# Fitting an antibody to a Bifidobacterium septum formation initiator family protein

The surface covered by this antibody was a patchwork of loops and helices, rich in arginine and aspartate, with a few valines among the polar side chains. It belongs to a septum formation initiator family protein from Bifidobacterium, and the binder was an Fv, a pair of heavy-chain and light-chain variable domains. All structures and binding effects described here were computed, not measured.

Target sequence: MTNDDTRLIQDVLDEKLAVKPSAHDIAVVQRQLGRFPRGMVAVGARCVCGNPLAVITRPLVDGRIPFPTTCYLTSPEAVKAVSKIEAAGGMTEYTRQVQEDDDVRLAYERAHRLYLAFRHELAERLGDSEEHIEGISAGGMPVRVKCLHALLGHSLVMGRGVNPIGDAVRDRITDEFDTNVCRCSVIVDDETEKEHRA

Starting Fv: VH: EVQLVQSGAEVKKPGESLKISCKGSGYNFTLSWIGWVRQMPGKGLEWMGIILPLFSETRYSPSFQGQVTISADKSISTAYLQWSSLKASDTAMYYCARESVRLNVYYLFDYWGQGTLVTVSS VL: QSVLTQPPSVSGAPGQRVTISCTGSSSNVEAGAAIHWYQQLPGTAPKLLIYGNNNRPSGVPDRFSGSKSGTSASLAITGLQSEDEADYYCQSFLGRGKYYVFGGGTKLTVL

The predicted pose of the binder on its target:
Amino acid sequence: MTNDDTRLIQDVLDEKLAVKPSAHDIAVVQRQLGRFPRGMVAVGARCVCGNPLAVITRPLVDGRIPFPTTCYLTSPEAVKAVSKIEAAGGMTEYTRQVQEDDDVRLAYERAHRLYLAFRHELAERLGDSEEHIEGISAGGMPVRVKCLHALLGHSLVMGRGVNPIGDAVRDRITDEFDTNVCRCSVIVDDETEKEHRA
Amino acid sequence: EVQLVQSGAEVKKPGESLKISCKGSGYNFTLSWIGWVRQMPGKGLEWMGIILPLFSETRYSPSFQGQVTISADKSISTAYLQWSSLKASDTAMYYCARESVRLNVYYLFDYWGQGTLVTVSS
Amino acid sequence: QSVLTQPPSVSGAPGQRVTISCTGSSSNVEAGAAIHWYQQLPGTAPKLLIYGNNNRPSGVPDRFSGSKSGTSASLAITGLQSEDEADYYCQSFLGRGKYYVFGGGTKLTVL
Repeated sequence: MTNDDTRLIQDVLDEKLAVKPSAHDIAVVQRQLGRFPRGMVAVGARCVCGNPLAVITRPLVDGRIPFPTTCYLTSPEAVKAVSKIEAAGGMTEYTRQVQEDDDVRLAYERAHRLYLAFRHELAERLGDSEEHIEGISAGGMPVRVKCLHALLGHSLVMGRGVNPIGDAVRDRITDEFDTNVCRCSVIVDDETEKEHRA
Repeated sequence: EVQLVQSGAEVKKPGESLKISCKGSGYNFTLSWIGWVRQMPGKGLEWMGIILPLFSETRYSPSFQGQVTISADKSISTAYLQWSSLKASDTAMYYCARESVRLNVYYLFDYWGQGTLVTVSS
Repeated sequence: QSVLTQPPSVSGAPGQRVTISCTGSSSNVEAGAAIHWYQQLPGTAPKLLIYGNNNRPSGVPDRFSGSKSGTSASLAITGLQSEDEADYYCQSFLGRGKYYVFGGGTKLTVL
């Protein structure tokens, strides 16, 4: 890990953890997932409308459940678009690129190390144990591509230039999902926000 | 600290080939999209295309598809714009520009090269 | 292209407020698409001025502001200064992020 990589991780966590998720944020994510977002500690990425698109989940949920997927994709539009790529054999195609192109392989290995370092720094700040998830990042990193949802979540939270496969997926799905164009199906009004205040 | 440094001005004749360069520093060149923009004398900005060096993946404006070649050499952090046969109408200022890596706001250019003036005349 | 329409020129006296419009003229530009603004001073490269409709990069004075209402975006400059004399371009994208497009540009003259 370089000094620039360490600074990137610190800067992203400082930014994302600076403001706790609002009641509105929680209500949106609950609608997006169809369940309460247990372990959400921050919004990782937002649409231009303000809706969460990915969240940061603590490594130890409810003080006891190890959870390696730190950057969690929540946008239904992104989930649907990514699932189409997976169904069309996209994970096999990307795995081949990772294994056969030295530049892609090295970038993907770096993405794996940055994921582990990001989760470790988060765990230190929260006081969570990483027991049972040590060395396990997400999405099949560092040698396989097994979940494009996880890799896209990493790209959305960390920004471009961190996860080469997440970035490629993001660039590929712009017809269906684009952070600069609101296509959110989930809309939460003030009445739902009031329900979460008590 | 992010810099894009372009090759110097060119004076060419119609029919000659040309390759101009843009060297990026202060960021991860291989993982970032870099684009080319034309400005004809007295005219506005025209997007020509972009490249992602990692995959050598290019996107061209329909107006420039087949007219120029965009390429990159990852080993020296350099992008290129190339003509196989210049026309007088290619006389213009050419800028390279990096696509922003800012979270949640994309499809914009946050750092620009100084420009390369290309003059094509008989 | 006429996809993003800007007035060819605007003018104002020092200290005044001017606005520059940027209007999408095609069904290809989505109403929710972000608009960015660039300043090009004479003889220089363009410089990012406003991004994501209304955000200022570090170093851009707060007398520059952006807004978007419906299908129209606007750049406002208050407290106009002689050094603001430049060309201003709006920029967005087409084809759901496949193509970048600039407006035709607006020449600001400070009287």

Residues are numbered sequentially along each chain, not by an antibody convention. Each design was made from the best one so far, called the parent sequence, and compared with it.

At the outset, the heavy-chain binding loops (CDRs) reached from target Asp103 and Val104 across Arg160 and Asp171 to Asn180. The light chain lay along the target loop carrying Asp175, Val181 and Arg183.

## CDR-H3, CDR-L3 and CDR-H2

Heavy-chain Tyr106→Gln + light-chain Gly95→Ser greatly improved predicted binding. Gln106 kept the tyrosine's hydrogen bonds to target Arg170 and Asn180 and also rested against Arg160. Where Gly95 had only grazed target Asp175, serine settled against Thr174 and Asp178, hydrogen bonding to Arg183 and, through its backbone, to Thr174. Light-chain Lys98 also gained a hydrogen bond to target Thr174, though some aromatic packing was lost elsewhere.

Serine's small hydroxyl side chain plausibly suited this polar loop, but neither mutation could be credited alone. Both entered the parent sequence.

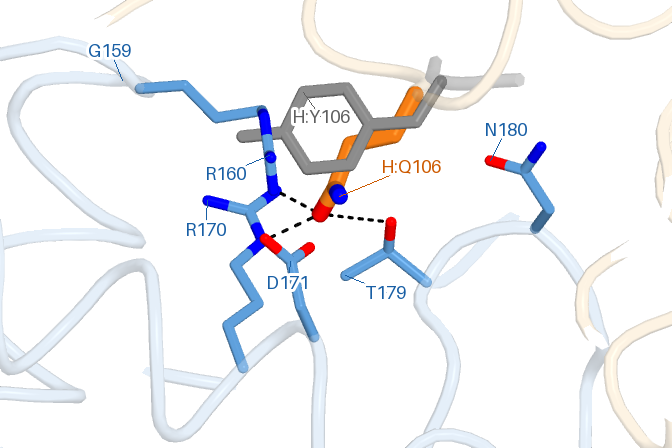
Heavy-chain Tyr106→Gln, with the old side chain gray, the new one orange, and target residues including Arg160, Arg170 and Asn180 blue. The close-ups each come from a single predicted structure, whose polar contacts are dashed; the discussion ignores those that don't recur across predictions.

Heavy-chain Leu54→Phe + light-chain Lys98→Arg was expected to weaken the complex severely. Leu54 had sat against target Asp103 and Val104, while Lys98 bonded to Thr174. Both replacements offered similar chemistry in a bulkier shape, which may not have fitted, but the antibody could not be placed reliably enough to tell.

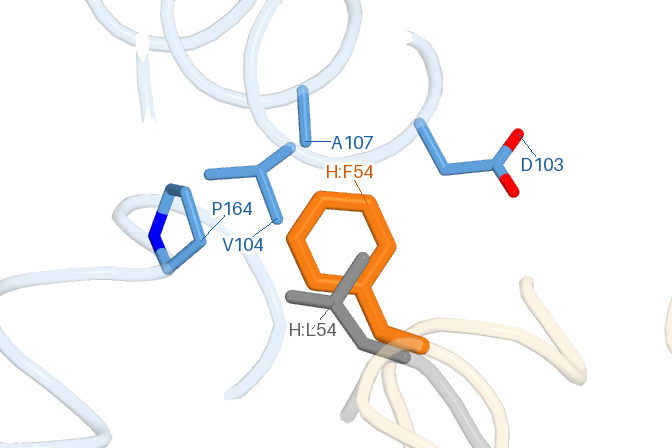
Heavy-chain Leu54→Phe laid onto the parent's pose, near target Asp103, Val104 and Ala107.

## Around target Thr174 and Asn180

When light-chain Ser95→Trp + Arg96→Lys was modeled, it appeared to impair binding sharply, and no dependable bound structure emerged. Lysine preserved the positive charge that Arg96 had held near target Arg183. Tryptophan was the more drastic change, removing the serine hydroxyl and possibly crowding target Thr174 and Asp178.

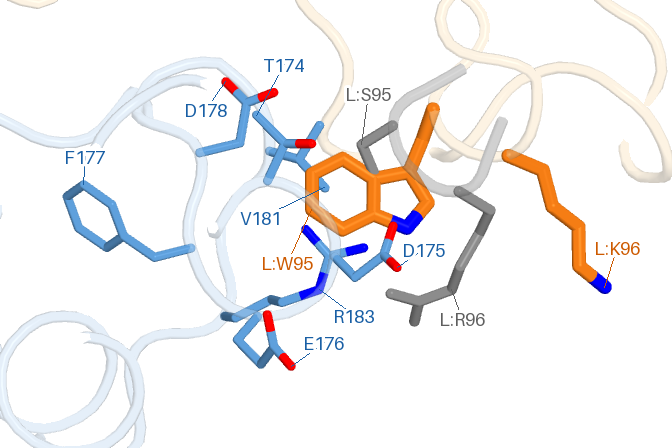
Light-chain Ser95→Trp + Arg96→Lys beside target Thr174, Asp175, Asp178 and Arg183.

Heavy-chain Val105→Asp + light-chain Phe93→Asn greatly weakened predicted binding. Val105 had brushed target Asn180, and Phe93 had leaned on Thr174. The new contacts were uncertain, but polar replacements are costly to strip of water unless they find partners, which may have been the difficulty.

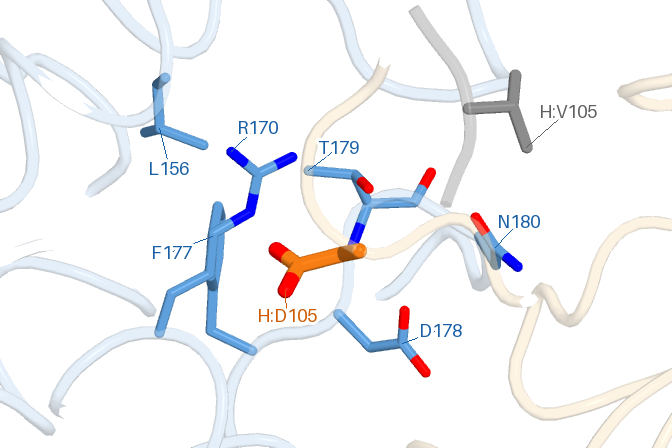
Heavy-chain Val105→Asp overlaid on the parent's pose, with target Arg170, Asp178 and Asn180.

Light-chain Ser95→Trp + Lys98→Glu was expected to leave the complex much weaker. Both original residues had hydrogen bonded to target Thr174, and the variant had no trustworthy placement. Besides tryptophan's bulk, a negative charge near target Asp175 was a plausible liability.

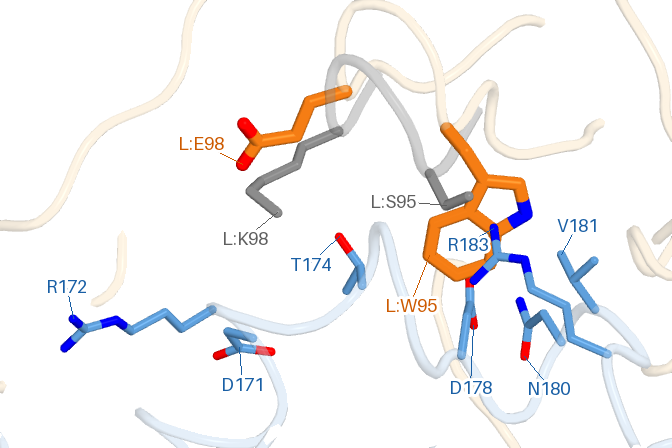
Light-chain Ser95→Trp + Lys98→Glu superimposed on the parent's pose, near target Arg172, Thr174 and Asp178.

The next design modeled was heavy-chain Val105→His + light-chain Phe93→Tyr, and it appeared to impair binding badly. It put a ring where valine had skimmed target Asn180 and added a hydroxyl to the ring touching Thr174. Extra size or polarity might have been unwelcome at either site, but without a reliable structure the cause stayed open.

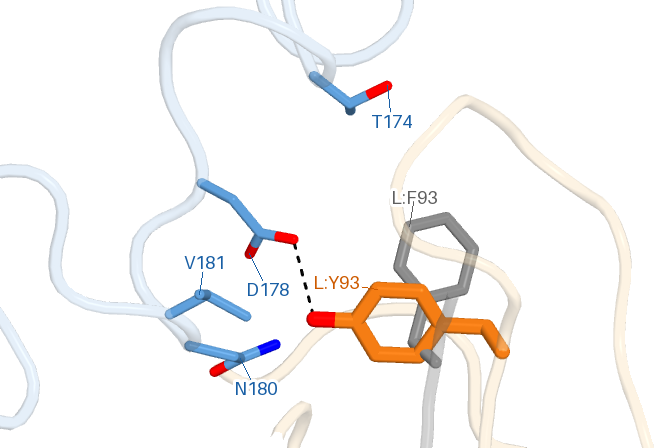
Light-chain Phe93→Tyr with target Thr174, Asp178, Asn180 and Val181.

Heavy-chain Tyr107→Gly + light-chain Gly32→Glu sharply reduced computed binding. Tyr107 had hydrogen bonded to target Asp171 and covered Thr174, a reach that glycine lacks. Gly32 had lain just within touch of target Val48 and the Asn180 region, perhaps leaving little room for glutamate. How the variant would sit was unresolved.

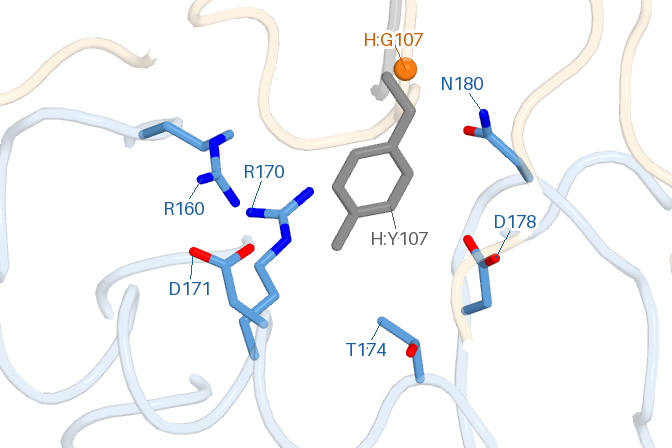
Heavy-chain Tyr107→Gly laid onto the parent's pose, among target Arg170, Asp171 and Thr174.

## Near target Gly161 and Arg46

Heavy-chain Leu31→Phe + light-chain Arg96→Thr was expected to destabilize the complex greatly. Leu31 had packed against target Gly161, where a rigid ring may have fitted poorly. Threonine removed a positive charge near target Arg183, but any relief from repulsion was not enough, and no convincing bound arrangement was found.

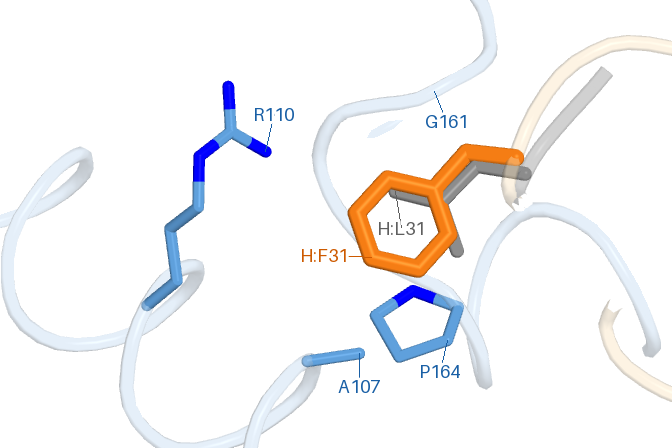
Heavy-chain Leu31→Phe near target Ala107, Arg110, Gly161 and Pro164.

In the model, heavy-chain Asn104→Tyr + light-chain Arg96→Tyr appeared to impair binding severely. Asn104 had scarcely reached target Arg46, whereas Tyr104 lay against Arg46 and Val48 and bonded through its backbone to Thr179. Tyr96 shed the charge near target Arg183 but only brushed Asp175. Meanwhile, light-chain Ser95 lost its backbone bond to target Thr174 and its packing against Thr174 and Asp178. The new contacts may have come at the expense of more valuable ones.

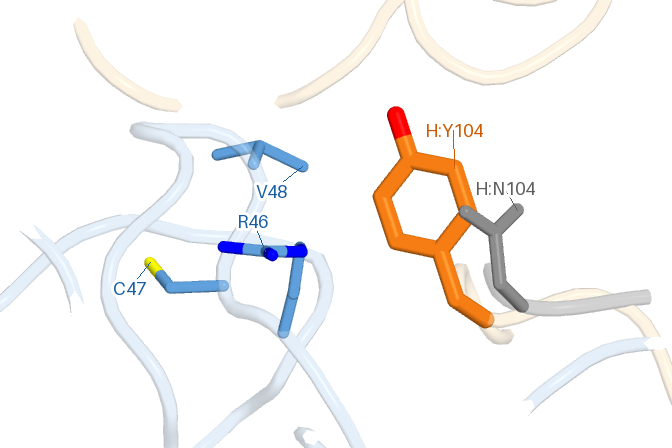
Heavy-chain Asn104→Tyr beside target Arg46, Cys47 and Val48.

## Facing target Arg160 and Arg183

Heavy-chain Val101→Ser + light-chain Glu30→Asp greatly weakened predicted binding. The mutated residues' own contacts did not explain it: Ser101 kept the packing and backbone bond with target Arg160, and Asp30 kept the Val181 contact and Arg183 salt bridge. However, light-chain Ser95 again lost its backbone bond to target Thr174 and its contact with Asp178, suggesting an indirect effect.

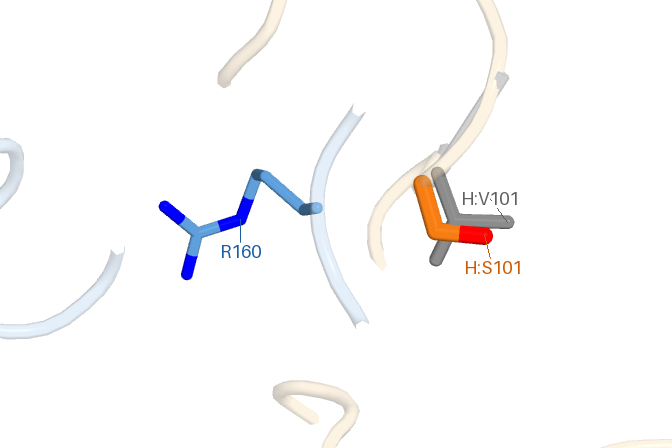
Heavy-chain Val101→Ser next to target Arg160.

Light-chain Ala33→Lys + Ser95→Ala was expected to give a far weaker complex. Alanine at 95 lacked the hydroxyl that had bonded to target Arg183, while a long, charged lysine replaced a residue in glancing contact with Asn180 and Val181. Either could have hurt, and the predicted geometry was too uncertain to separate them.

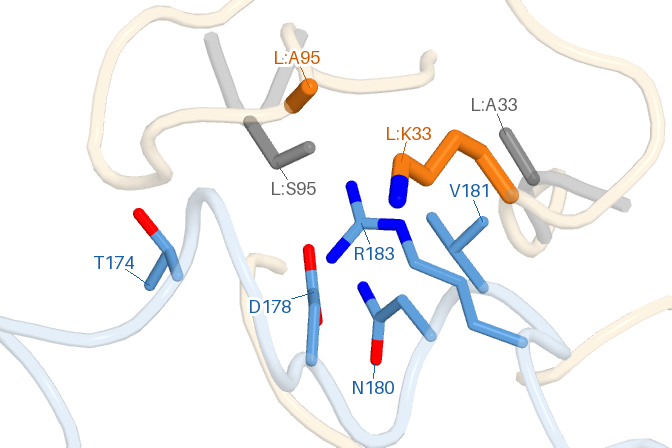
Light-chain Ala33→Lys + Ser95→Ala overlaid on the parent's pose, with target Thr174, Asn180, Val181 and Arg183.

Modeling light-chain Glu30→Asp + Ser95→Gly indicated a large loss of binding, with no well-defined placement. Both original side chains had engaged target Arg183. Shortening one while deleting the other may have loosened the light chain's hold on that loop.

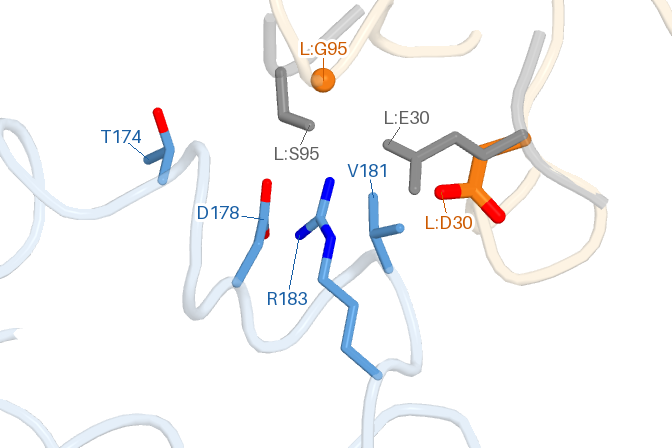
Light-chain Glu30→Asp + Ser95→Gly near target Thr174, Asp178, Val181 and Arg183.

Heavy-chain Ser32→Ile + Val105→Ile improved predicted binding. Ser32 had made no lasting contact, but Ile32 packed against target Arg160, and heavy-chain Gln106 gained a hydrogen bond to the same arginine. Ile105, like valine before it, only grazed target Asn180. Arginine offers a hydrocarbon stem as well as a charge, so added nonpolar packing was a reasonable explanation, although neither mutation was tried alone. Both were carried into the parent sequence.

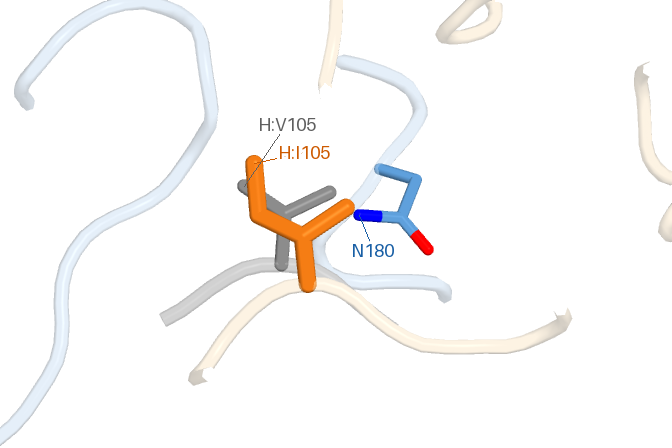
Heavy-chain Val105→Ile beside target Asn180.

Light-chain Glu30→Ala + Lys98→Thr was expected to weaken the complex. In the updated parent, Glu30 touched target Val181 and paired with Arg183, while Lys98 paired with Asp175 and hydrogen bonded to Thr174 and the Arg172 backbone. Neither replacement held a steady contact. Light-chain Arg96 picked up a salt bridge to target Asp175, apparently too little to compensate.

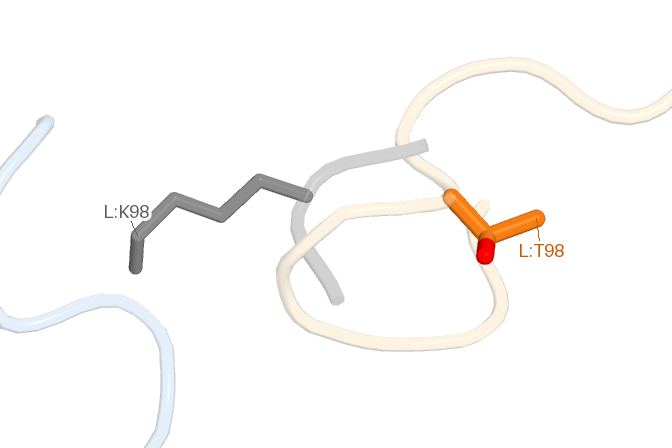
Light-chain Lys98→Thr, with the parent laid onto the new pose and no target residue near enough to draw.

As modeled, light-chain Glu30→Asp + Ser95→Thr appeared to impair binding. Asp30 still reached target Val181 and Arg183, but Thr95 made only faint contacts where serine had bonded to Thr174 and Arg183. Heavy-chain Arg59 and Tyr107 also lost their hydrogen bonds to target Asp171. Threonine retains a hydroxyl, so its extra methyl group may have spoiled a close fit.

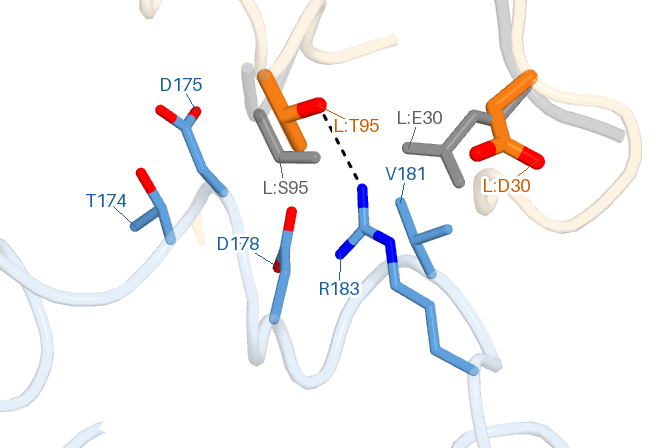
Light-chain Glu30→Asp + Ser95→Thr with target Thr174, Asp178, Val181 and Arg183.

## Target Asp171 and the adjoining loop

Heavy-chain Arg59→Ile + light-chain Glu30→Leu sharply weakened computed binding. Arg59 had hydrogen bonded to the backbone of target Asp171, and Glu30 had formed the salt bridge with Arg183. Hydrocarbon side chains can do neither, which may be why the model found no reliable way to seat this design.

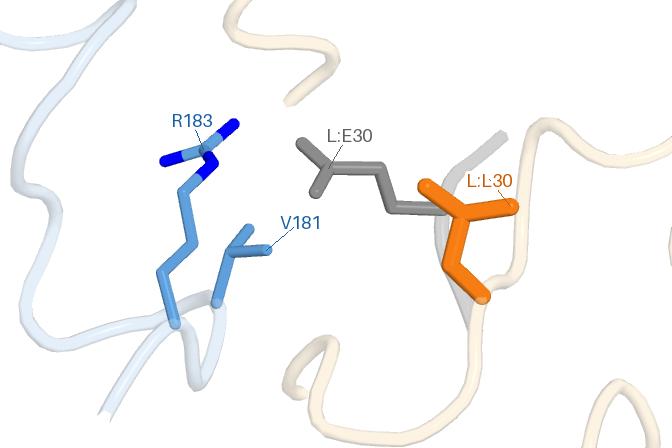
Light-chain Glu30→Leu beside target Val181 and Arg183.

Heavy-chain Trp33→Arg + light-chain Ser95→Asn was expected to weaken the complex. Trp33 had packed against and hydrogen bonded to target Asp171. Arginine formed a salt bridge there, but also brought positive charge close to target Arg160, and heavy-chain Ile32 lost its contact with that residue. Asn95 kept none of serine's contacts. These costs seemed to outweigh the gains, which included heavy-chain hydrogen bonds to target Asp178.

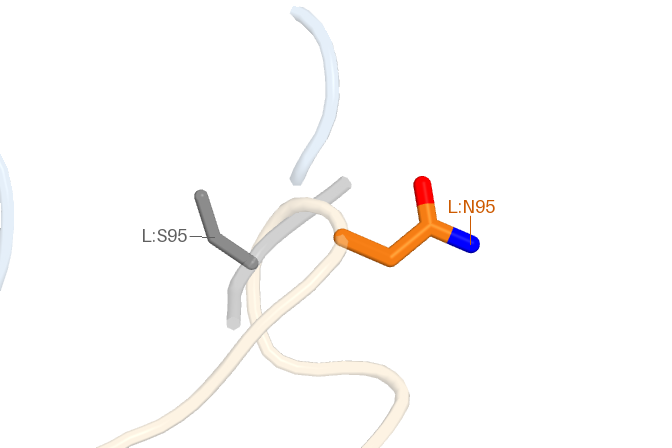
Light-chain Ser95→Asn, with the parent superimposed on the new pose and no target residue within drawing range.

## The whole interface

The best design combined heavy-chain Ser32→Ile + Val105→Ile + Tyr106→Gln with light-chain Gly95→Ser. It was predicted to bind far better than the starting Fv, and its interface was modeled with confidence.

Final Fv: VH: EVQLVQSGAEVKKPGESLKISCKGSGYNFTLIWIGWVRQMPGKGLEWMGIILPLFSETRYSPSFQGQVTISADKSISTAYLQWSSLKASDTAMYYCARESVRLNIQYLFDYWGQGTLVTVSS VL: QSVLTQPPSVSGAPGQRVTISCTGSSSNVEAGAAIHWYQQLPGTAPKLLIYGNNNRPSGVPDRFSGSKSGTSASLAITGLQSEDEADYYCQSFLSRGKYYVFGGGTKLTVL

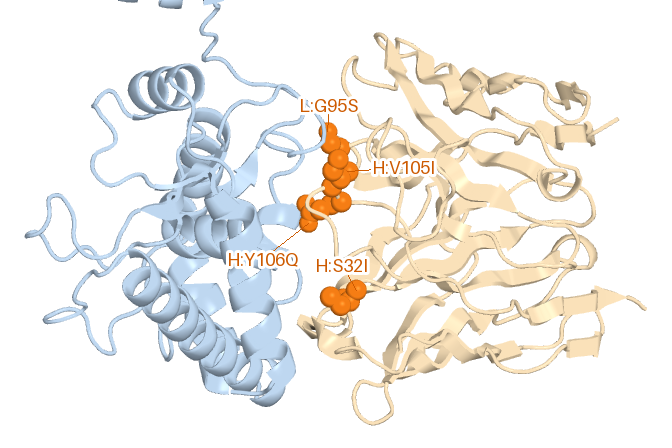
The whole final complex, with the target pale blue, the binder pale orange and side chains that differ from the start as orange spheres.

On the light chain, the predictions favored a closely fitted polar network along the target loop from Thr174 to Arg183. That meant a small hydroxyl side chain at 95, glutamate at 30 facing target Arg183, and lysine at 98 facing target Asp175, with light-chain Phe93 and Ala34 against target Thr174 and Asn180. Every design that replaced light-chain Ser95 fared worse, though each also carried another mutation.

On the heavy chain, they favored packing combined with hydrogen bonds. Ile32, Val101 and the neutral, polar Gln106 gathered around target Arg160, while Trp33, Arg59 and Tyr107 bonded to target Asp171. Nonpolar heavy-chain Leu31 covered target Gly161, and Leu54 and Phe55 covered target Val104, beside a salt bridge from heavy-chain Lys74 to target Asp103.

With the caution that mutations always came in pairs, the predictions argued against bulk at light-chain 95, removing the charged partners of the target loop, and adding positive charge beside target Arg160. They also disfavored designs that put charged or polar side chains at lightly touching positions such as heavy-chain 105 and light-chain 32 and 33. Added packing looked most promising when the existing hydrogen bonds around target Thr174 stayed in place.